# Fitting a Nanobody to Pullulanase

A lone phenylalanine, the only aromatic residue at this site on a Bacillales pullulanase, sits in a helical stretch among acidic, aliphatic and small polar side chains. What should a nanobody offer such a surface?

The target, possibly one domain of the enzyme: MIKITEFTVEKINDPFGILTGDRYEYMLELDVPEDDELYTETGVSVKVIFRVEDGNRGIVKYDLMDKATSQPMDFELEDDEYAAIESFCLSNLPEEA

The starting nanobody: QVQLVESGGGLVQAGDSLRVSCAGSGFTSSIIFTGWFRQAPGKEREFVASILATGDTKYADSVRGRFTISRDNAESMMYLQMNSLKPEDTAVYYCAATSEIVRSRERPENYEYWGQGTQVTVSS

The predicted pose of the binder on its target:
């Protein structure tokens, strides 16, 4: 089972008011079991751009990366893994999200 | 510590409705999957339904259209409304939760926390 061990979240500025809703950048640090295909010795990070607006909340994009090198990993999340990250991001937004 | 307590089970007749509840305590922001499983005598524990904070829901085929999972964020409660109950729905119903990212929310082995269960018995 994969655990989120640390995260940061930062609201993305939209000074021109062009984007619909609010955008947040998450950096998630994952603890991946050695027997999982996502395992790396240095760890896995996930960068998530998360949108919040009335009636539309979710991941805009995500990037899986090696934590130490920031090199992109050539994997796609399975459906329930994606849903889990989406739920985590929704549940951890800064107040006033 | 995360604790889950089910309630609302009982004996009903086929065609009746029943609502079971799961009260959670000790939750952190890291709880990701929550849902219901059930176990009939002599059978393996099976997936019933799940709901995430996003409103994303999943139902076992055997209950789709009859059961509705919901949550009350203000009271840390999760509910399973069971309509058009059948004798085949007789089981111990378990509330489950996990803080982990899993490949499938439908597998009981992927859940860290379990309630003690509530018995639902549907007579014909």
């Amino acid at each position: 089972m994969i655990k989120i061990t640390e995260f940061t979240v930062e609201k993305i500025n939209d000074p021109f008011g062009i984007l619909t809703g609010d955008r947040y950048e998450y950096m998630l640090e994952l603890d991946v079991p050695e027997d999982d295909e996502l395992y790396t010795e240095t760890g896995v990070s996930v960068k998530v751009i998360f949108r919040v607006e009335d009636g539309n909340r979710g991941i805009v994009k995500y990037d899986l990366m090696d934590k130490a090198t920031s090199q992109p990993m050539d994997f796609e999340l399975e459906d329930d893994e994606y849903a889990a990250i989406e739920s985590f991001c929704l549940s951890n937004l800064p107040e006033e999200a | 510590q995360v604790q889950l307590v089910e309630s609302g089970g009982g004996l009903v007749q086929a065609g009746d409705s029943l609502r079971v509840s799961c009260a959670g305590s000790g939750f952190t922001s890291s709880i990701i999957f929550t849902g219901w499983f059930r176990q009939a005598p002599g059978k393996e524990r099976e997936f019933v339904a799940s709901i995430l904070a996003t409103g994303d829901t999943k139902y076992a085929d055997s209950v789709r259209g009859r059961f509705t999972i919901s949550r009350d964020n203000a009271e840390s409660m999760m509910y399973l409304q069971m309509n058009s109950l059948k004798p085949e729905d007789t089981a111990v119903y378990y509330c489950a939760a996990t803080s982990e990212i899993v490949r499938s929310r439908e597998r009981p082995e992927n859940y860290e926390y379990w309630g003690q269960g509530t018995q639902v018995t549907v007579s014909s």

Numbering runs sequentially along each chain, without an antibody scheme. All structures and outcomes here are computed rather than measured.

At the start, the binder's CDR1 and CDR2 loops lie along the target's helical stretch from Asp80 to Asn92, which includes that phenylalanine, Phe88. CDR3 meets the target's N-terminus and a cluster of its acidic residues. Each round edits the working design, the best so far.

## Round 1: E100L+S104D

What is the expected affinity change for E100L+S104D in CDR3?

Result: A large increase, and both edits are kept.

Leu100 rests against the target's Met1 and Lys3 as glutamate does, minus the salt bridge to Lys3. Asp104 replaces a glancing serine with a like charge near the target's Asp80. The binder's Arg103 gains packing and a salt bridge with target Glu81, while its Lys58 loses a bridge to Asp80. Leucine plausibly suits the nonpolar parts of its neighbours, but neither edit can take sole credit.

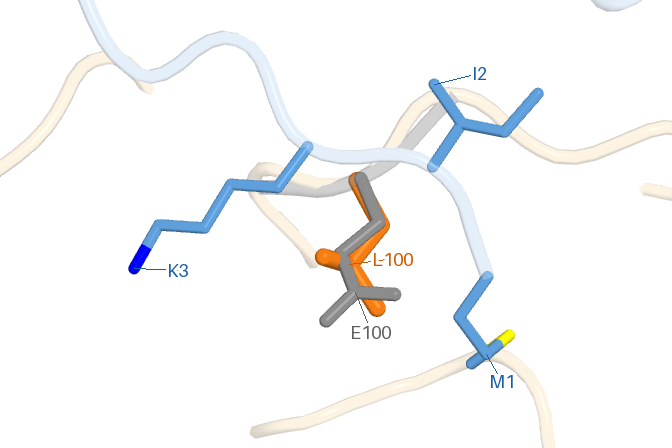
E100L beside Met1, Ile2 and Lys3, with the old side chain gray, the new one orange and target residues blue. Throughout, dashed lines are the polar contacts of just the one model drawn; the text follows the consensus of the predictions, so the two can differ.

## Round 2: R103S

Does R103S represent an improvement in binding?

Result: Yes, a predicted improvement, and it carries forward.

The binder's Arg103 forms salt bridges with the target's Asp36 and Glu81 and lies against Glu78 and Glu81. Serine retains only the packing on Glu81. The lost contacts do not explain the gain.

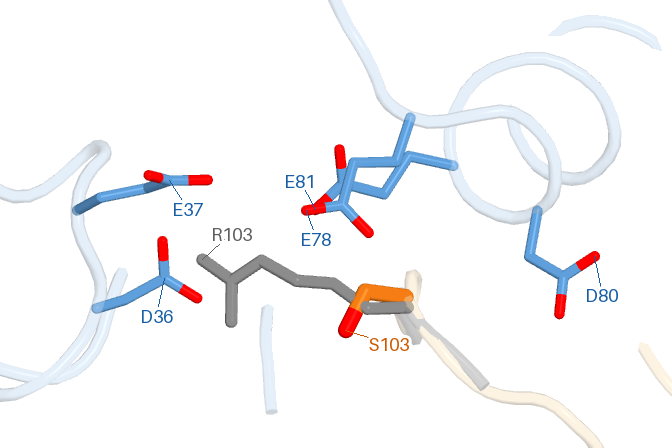
R103S among the target's Asp36, Glu78 and Glu81.

## Round 3: D104S

Is D104S a gain-of-affinity edit?

Result: No, predicted affinity is about the same, so Asp104 stays.

Serine removes the like charge near the target's Asp80, but the binder loses Val102's backbone hydrogen bond and Ser103's packing, both with target Glu81. These effects may cancel. The neutral reversal suggests that Leu100 drives the gain in round 1.

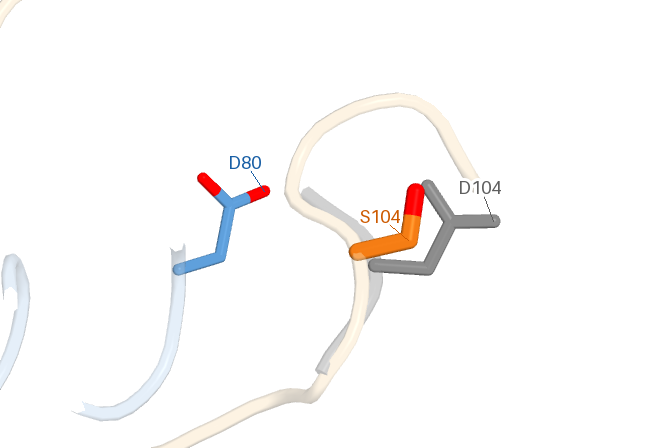
D104S next to the target's Asp80.

## Round 4: L100F

Does the L100F variant bind more tightly than the working design?

Result: No, it is modelled to bind about as tightly, and Leu100 remains.

Phenylalanine covers the same target residues as leucine, Met1 and Lys3. This patch apparently accepts either hydrophobic side chain without rewarding extra bulk.

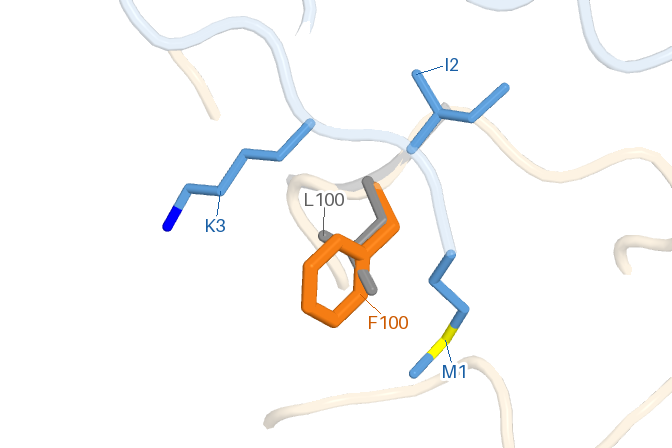
L100F beside the target's Met1, Ile2 and Lys3.

## Round 5: N110P

With N110P in CDR3, does the binder hold the target more tightly?

Result: Yes, tighter binding is predicted, and Pro110 joins the working design.

Asparagine only grazes the target's Met1, whereas proline settles against it. The nonpolar ring probably suits methionine, and it may also steady the loop.

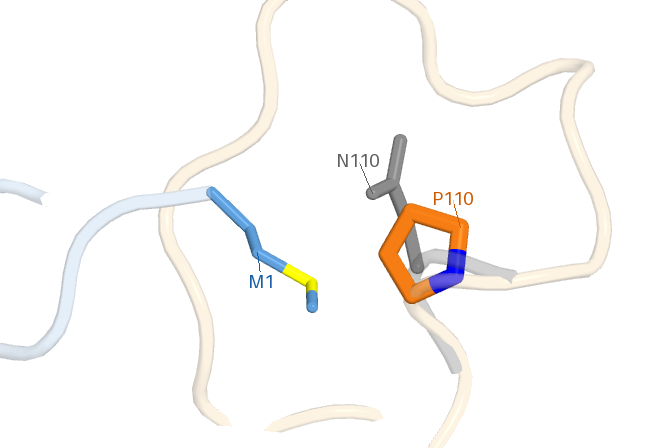
N110P near the target's Met1.

## Round 6: S29T+R105Y

What happens to binding if we go with S29T+R105Y?

Result: Predicted binding gets far weaker, and both edits are dropped.

In the working design, Ser29 touches the target's Ser91 and hydrogen-bonds to Asn92. The binder's Arg105 holds target Asp80 through packing, a backbone hydrogen bond and a salt bridge. The variant cannot be placed reliably, so its contacts are unknown. Losing arginine's charge is a plausible cause, though threonine may contribute.

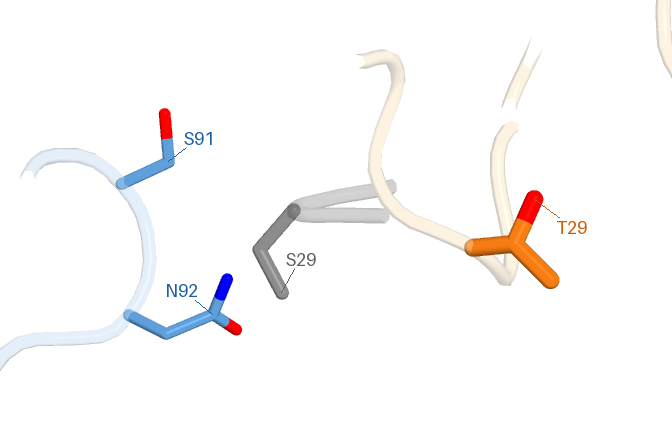
S29T near the target's Ser91 and Asn92, with the variant laid onto the earlier design's pose.

## Round 7: S103K

What affinity change should we expect from S103K?

Result: None to speak of is predicted, so Ser103 stays.

Lysine keeps serine's contact with the target's Glu81, gives up Glu78, and adds salt bridges to Asp36 and Glu81. The cost of pulling charged groups out of water may offset their attraction.

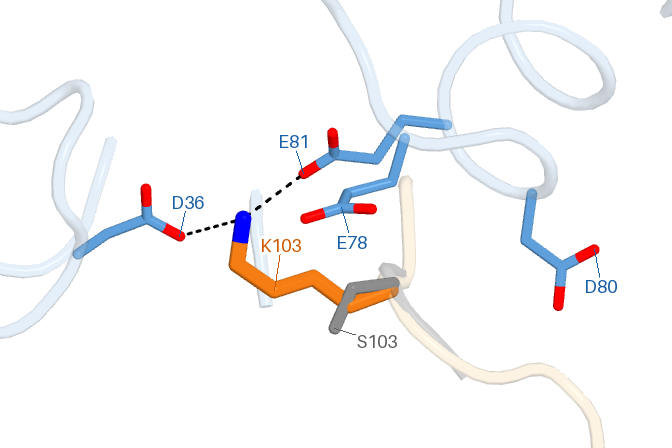
S103K facing the target's Asp36, Glu78 and Glu81.

## Round 8: S29Y

Does S29Y in CDR1 improve binding to the target?

Result: No, it is a predicted regression, and we keep serine.

The binder's Ser29 nestles against the target's Ser91 and makes backbone and side-chain hydrogen bonds to Asn92. Tyrosine hardly reaches either, suggesting that its ring cannot fit where the small hydroxyl does.

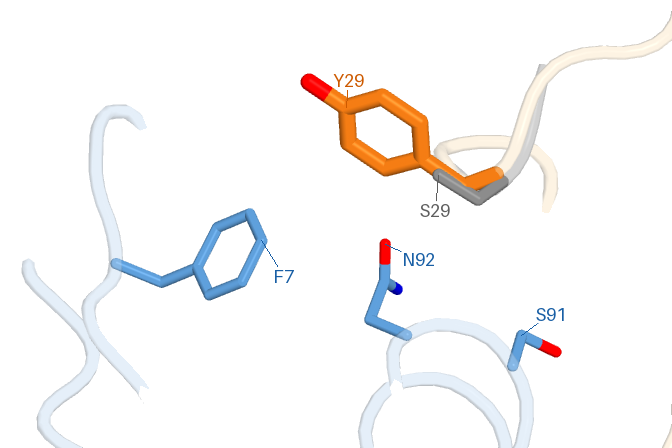
S29Y with the target's Phe7, Ser91 and Asn92.

## Round 9: I101D+S103R

Is I101D+S103R a gain-of-affinity pair?

Result: No, it sharply reduces predicted affinity and is discarded.

The binder's Ile101 sits among the target's Ile2, Ile4, Glu81, Ala84 and Ile85, with a backbone-to-backbone hydrogen bond to Ile2. Its neighbour Ser103 contacts target Glu78 and Glu81. No dependable complex emerges for the variant. Aspartate in a largely hydrophobic pocket is probably costly, but arginine at 103 also trails serine in round 2.

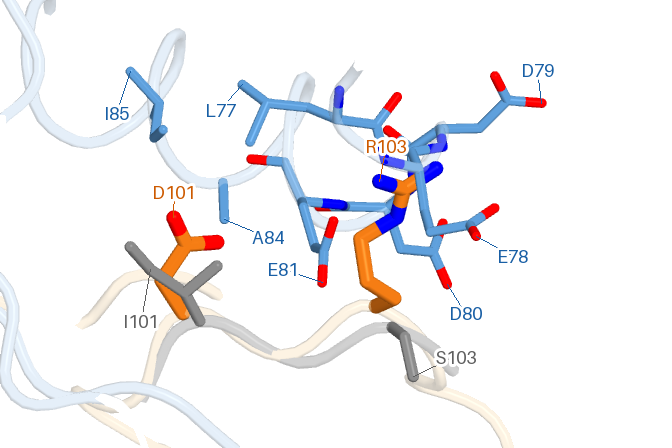
I101D+S103R superimposed on the earlier pose, near the target's Glu78, Glu81, Ala84 and Ile85.

## Round 10: L52H+A53L+D56P+I101D

Does L52H+A53L+D56P+I101D bind more tightly than the working design?

Result: No, far less tightly by prediction, and nothing is kept.

In the unedited CDR2, Leu52 lies on the target's Ala83 and Ser87, and Ala53 makes a backbone hydrogen bond to that serine. The binder's Asp56 has no consistent partner. The variant's placement is uncertain. Its Asp101 is again a suspect, but we cannot separate that from the CDR2 edits.

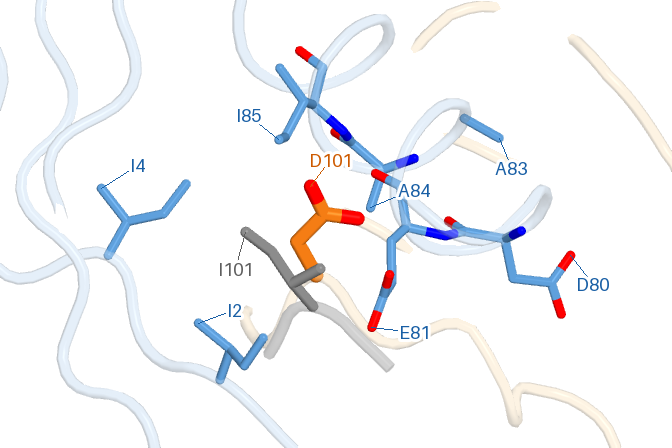
I101D overlaid on the earlier pose, among the target's Ile2, Ile4, Ala84 and Ile85.

## Round 11: S30D+L52W+D56E+D104E

Does the binder grip its target more tightly with S30D+L52W+D56E+D104E?

Result: No, computed binding is far weaker, and the working design stands.

Beforehand, the binder's Ser30 brushes target Phe88, Leu52 meets the helix, Asp56 is unengaged and Asp104 sits near target Asp80. The variant has no trustworthy arrangement to inspect. Tryptophan may crowd the helix, and aspartate may suit Phe88 poorly, but neither effect is isolated.

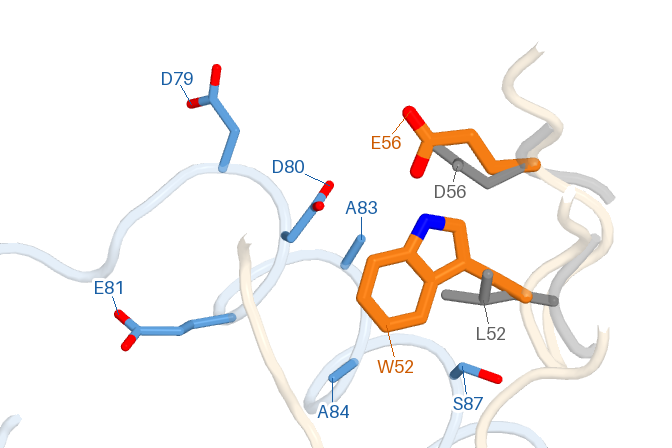
L52W+D56E laid onto the earlier pose, near the target's Asp80, Ala83 and Ser87.

## Round 12: T54H+L100I

What happens to binding with T54H+L100I?

Result: It is predicted to weaken greatly, so neither edit stays.

The binder's Thr54 contacts the target's Glu86, Ser87 and Leu90, of which histidine keeps only Leu90. Like leucine, Ile100 covers target Met1 and Lys3.

Elsewhere, the binder loses Ser29's backbone bond to target Asn92, Ile32's contact with target Phe88 and Ile101's with target Ile85. New salt bridges, from its Lys58 and Glu112 to the target's Asp80 and Lys3 respectively, do not compensate. Histidine may shift the binder along the helix, though Ile100 could share responsibility.

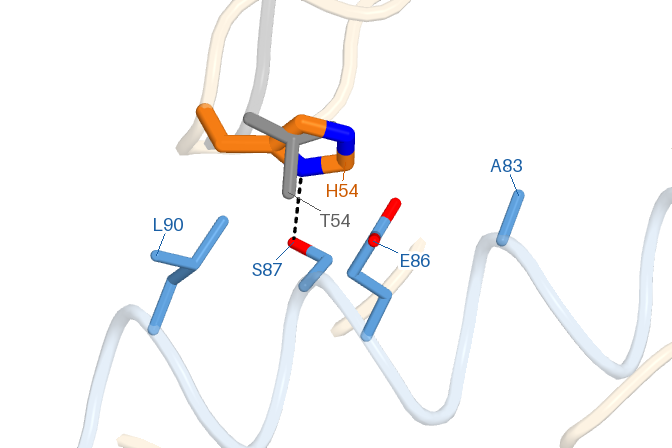
T54H beside the target's Glu86, Ser87 and Leu90.

## Round 13: T54Y

What is the expected affinity change for T54Y?

Result: A large decrease, and Thr54 remains.

Tyrosine keeps the target's Leu90 but trades Glu86 and Ser87 for Ser91. The binder's Ser29 and Ala53 lose their backbone hydrogen bonds, and its Ile32 leaves target Phe88, although Lys58 gains a bridge to target Asp80. The resemblance to round 12 suggests that a ring here unseats both CDR1 and CDR2.

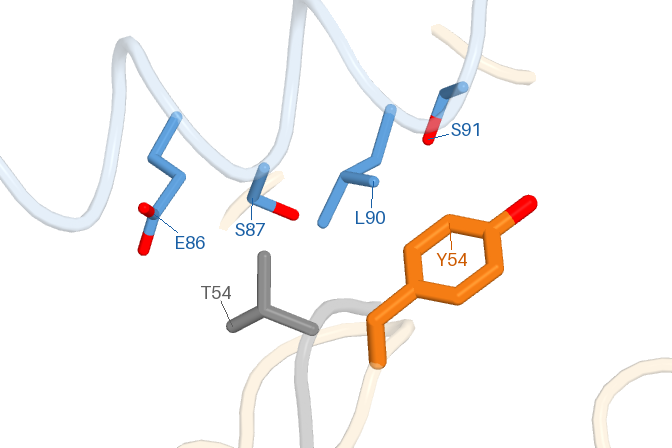
T54Y with the target's Glu86, Ser87, Leu90 and Ser91.

## Round 14: D104N

Does D104N represent an improvement in binding?

Result: No, modelled binding is neither better nor worse, and Asp104 stays.

Asparagine removes the negative charge and only skims the target's Asp80. Together with round 3, this implies that the apparent repulsion costs little overall.

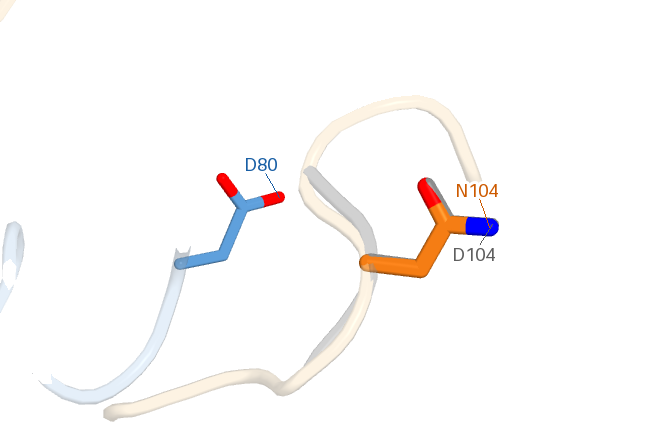
D104N next to the target's Asp80.

## Round 15: S30T+V102I+S103K+P110G

Is S30T+V102I+S103K+P110G a gain-of-affinity combination?

Result: Yes, predicted affinity improves, and all four edits carry forward.

Where Ser30 only brushes the target's Phe88, Thr30 leans on the ring and hydrogen-bonds to target Asn92, while the binder's Ser29 loses its bonds to that residue. Ile102, like valine, hardly touches the target. Lys103 bridges to target Asp36 and Glu81, and Gly110 gives up proline's packing on target Met1.

Since S103K alone is neutral in round 7, threonine's methyl and hydroxyl offer an attractive explanation, but no variant tests S30T alone.

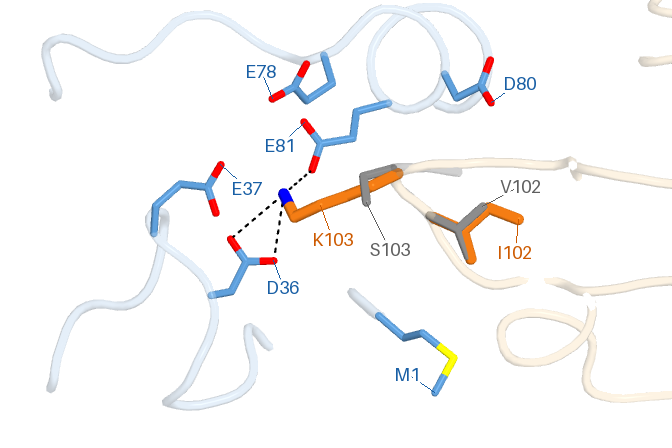
S103K+V102I with the target's Met1, Asp36, Asp80 and Glu81.

## Round 16: I32H+I101F

Does I32H+I101F bind more tightly than the working design?

Result: No, it is expected to bind far less tightly, and both isoleucines stay.

The binder's Ile32 spans the target's Ala84 and Phe88, while its Ile101 fills the pocket between helix and N-terminus. The variant's contacts cannot be assigned with confidence. Histidine may be too polar for the first spot, phenylalanine too large for the second, or both.

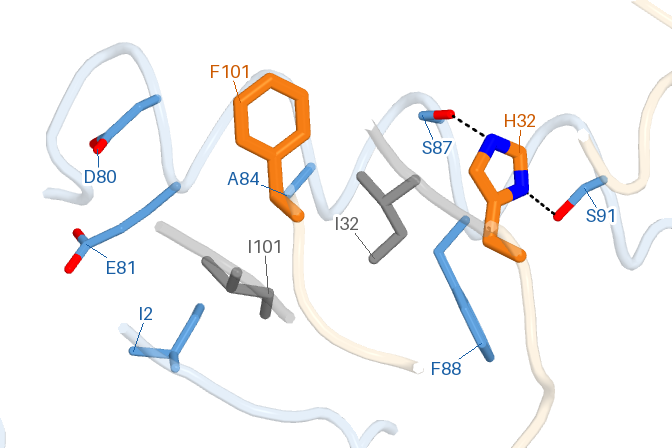
I32H+I101F near the target's Ile2, Glu81, Ala84 and Phe88.

## Round 17: K103L

With K103L, does the binder hold the target more tightly?

Result: No, predicted binding is weaker, and Lys103 is retained.

Leucine lies against the target's Glu78 and Glu81 but cannot form lysine's salt bridges to Asp36 and Glu81. Because serine matches lysine earlier, the likely problem is a hydrophobic group among carboxylates, more than the missing charge itself.

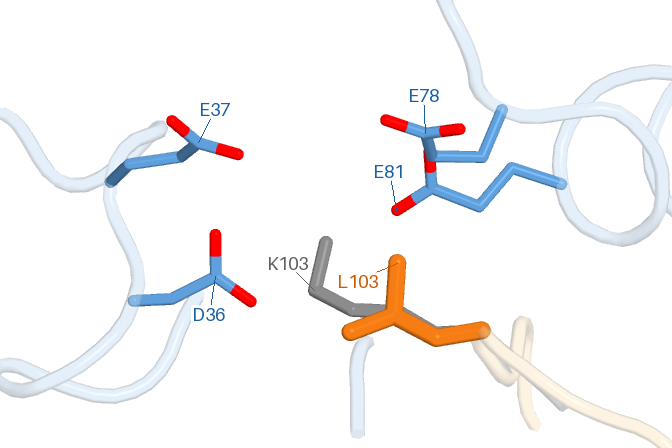
K103L among the target's Asp36, Glu37, Glu78 and Glu81.

## Round 18: F33P

What happens to binding if we choose F33P in CDR1?

Result: Computed binding gets much weaker, so Phe33 stays.

The binder's Phe33 covers the target's Asp80 and Ala84. With proline, no reliable binding mode appears. Proline removes the broad aromatic surface and constrains the backbone, and either change could be responsible.

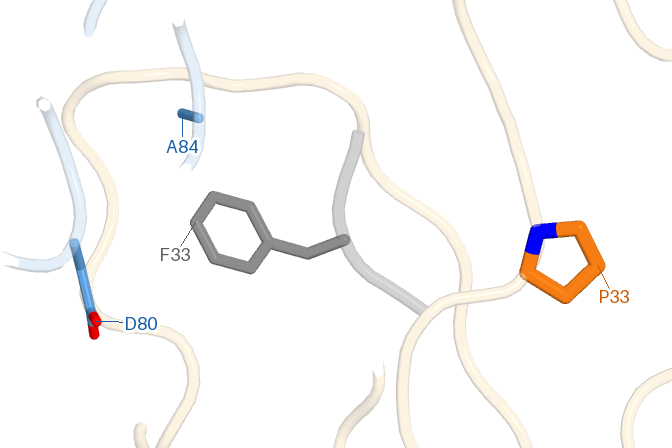
F33P superimposed on the earlier pose, beside the target's Asp80 and Ala84.

## Round 19: L52Y

What is the expected affinity change for L52Y?

Result: A large decrease, and we keep Leu52.

Tyrosine retains leucine's contact with the target's Ala83 and adds a hydrogen bond to Asp80, but it loses Ser87. The binder's Phe33 also comes off Asp80. The new bond seems a poor trade for the disturbed packing.

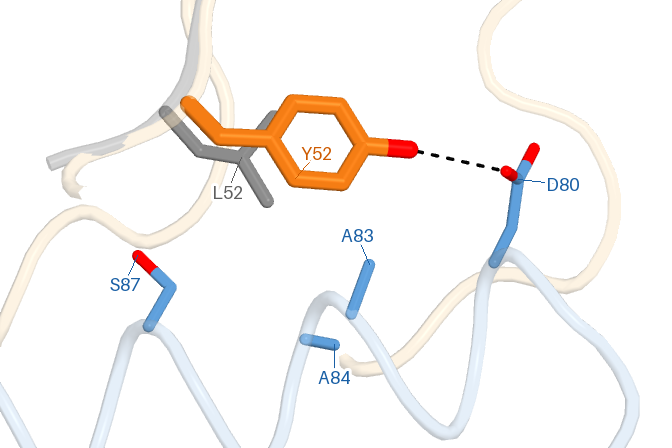
L52Y with the target's Asp80, Ala83, Ala84 and Ser87.

## What this target wants

The best design is the one from round 15. It differs from the start by S30T+E100L+V102I+R103K+S104D+N110G and is predicted to bind far better, with a confidently modelled interface.

Its sequence: QVQLVESGGGLVQAGDSLRVSCAGSGFTSTIIFTGWFRQAPGKEREFVASILATGDTKYADSVRGRFTISRDNAESMMYLQMNSLKPEDTAVYYCAATSLIIKDRERPEGYEYWGQGTQVTVSS

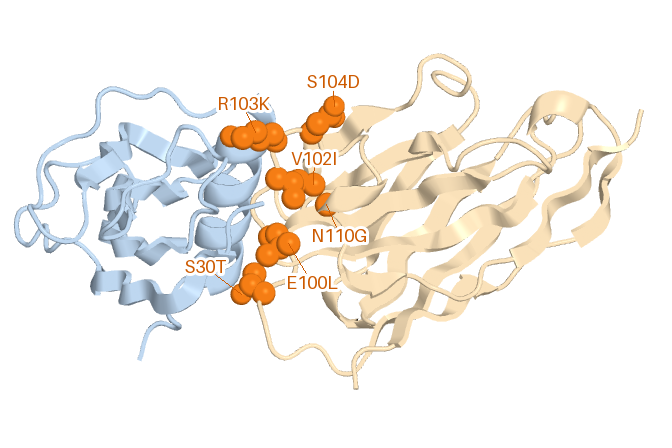
The final complex, with the target pale blue, the binder pale orange and side chains that differ from the start as orange spheres.

The predictions favor a hydrophobic centre. The binder's Ile101 fills the pocket formed by target Ile2, Ile4, Ala84 and Ile85, with leucine or phenylalanine at position 100 over target Met1 and Lys3. The binder's Ile32, Phe33 and Leu52 cover the helix.

Farther along that helix, they favor small hydroxyl-bearing binder residues: Thr54, Ser29 and probably Thr30. At the acidic cluster, they support keeping Arg105 opposite target Asp80, and serine or lysine at binder position 103 over arginine or leucine. Position 104 accepts aspartate, serine or asparagine. Proline at 110 improves on asparagine, although the best design carries glycine.

They disfavor tyrosine at binder positions 29, 52 and 54, and proline at 33. Aspartate or phenylalanine at 101 and histidine at 32 or 54 also look risky, though these appear only alongside other edits. Across this site, predicted binding appears to depend more on preserving close packing than on adding salt bridges.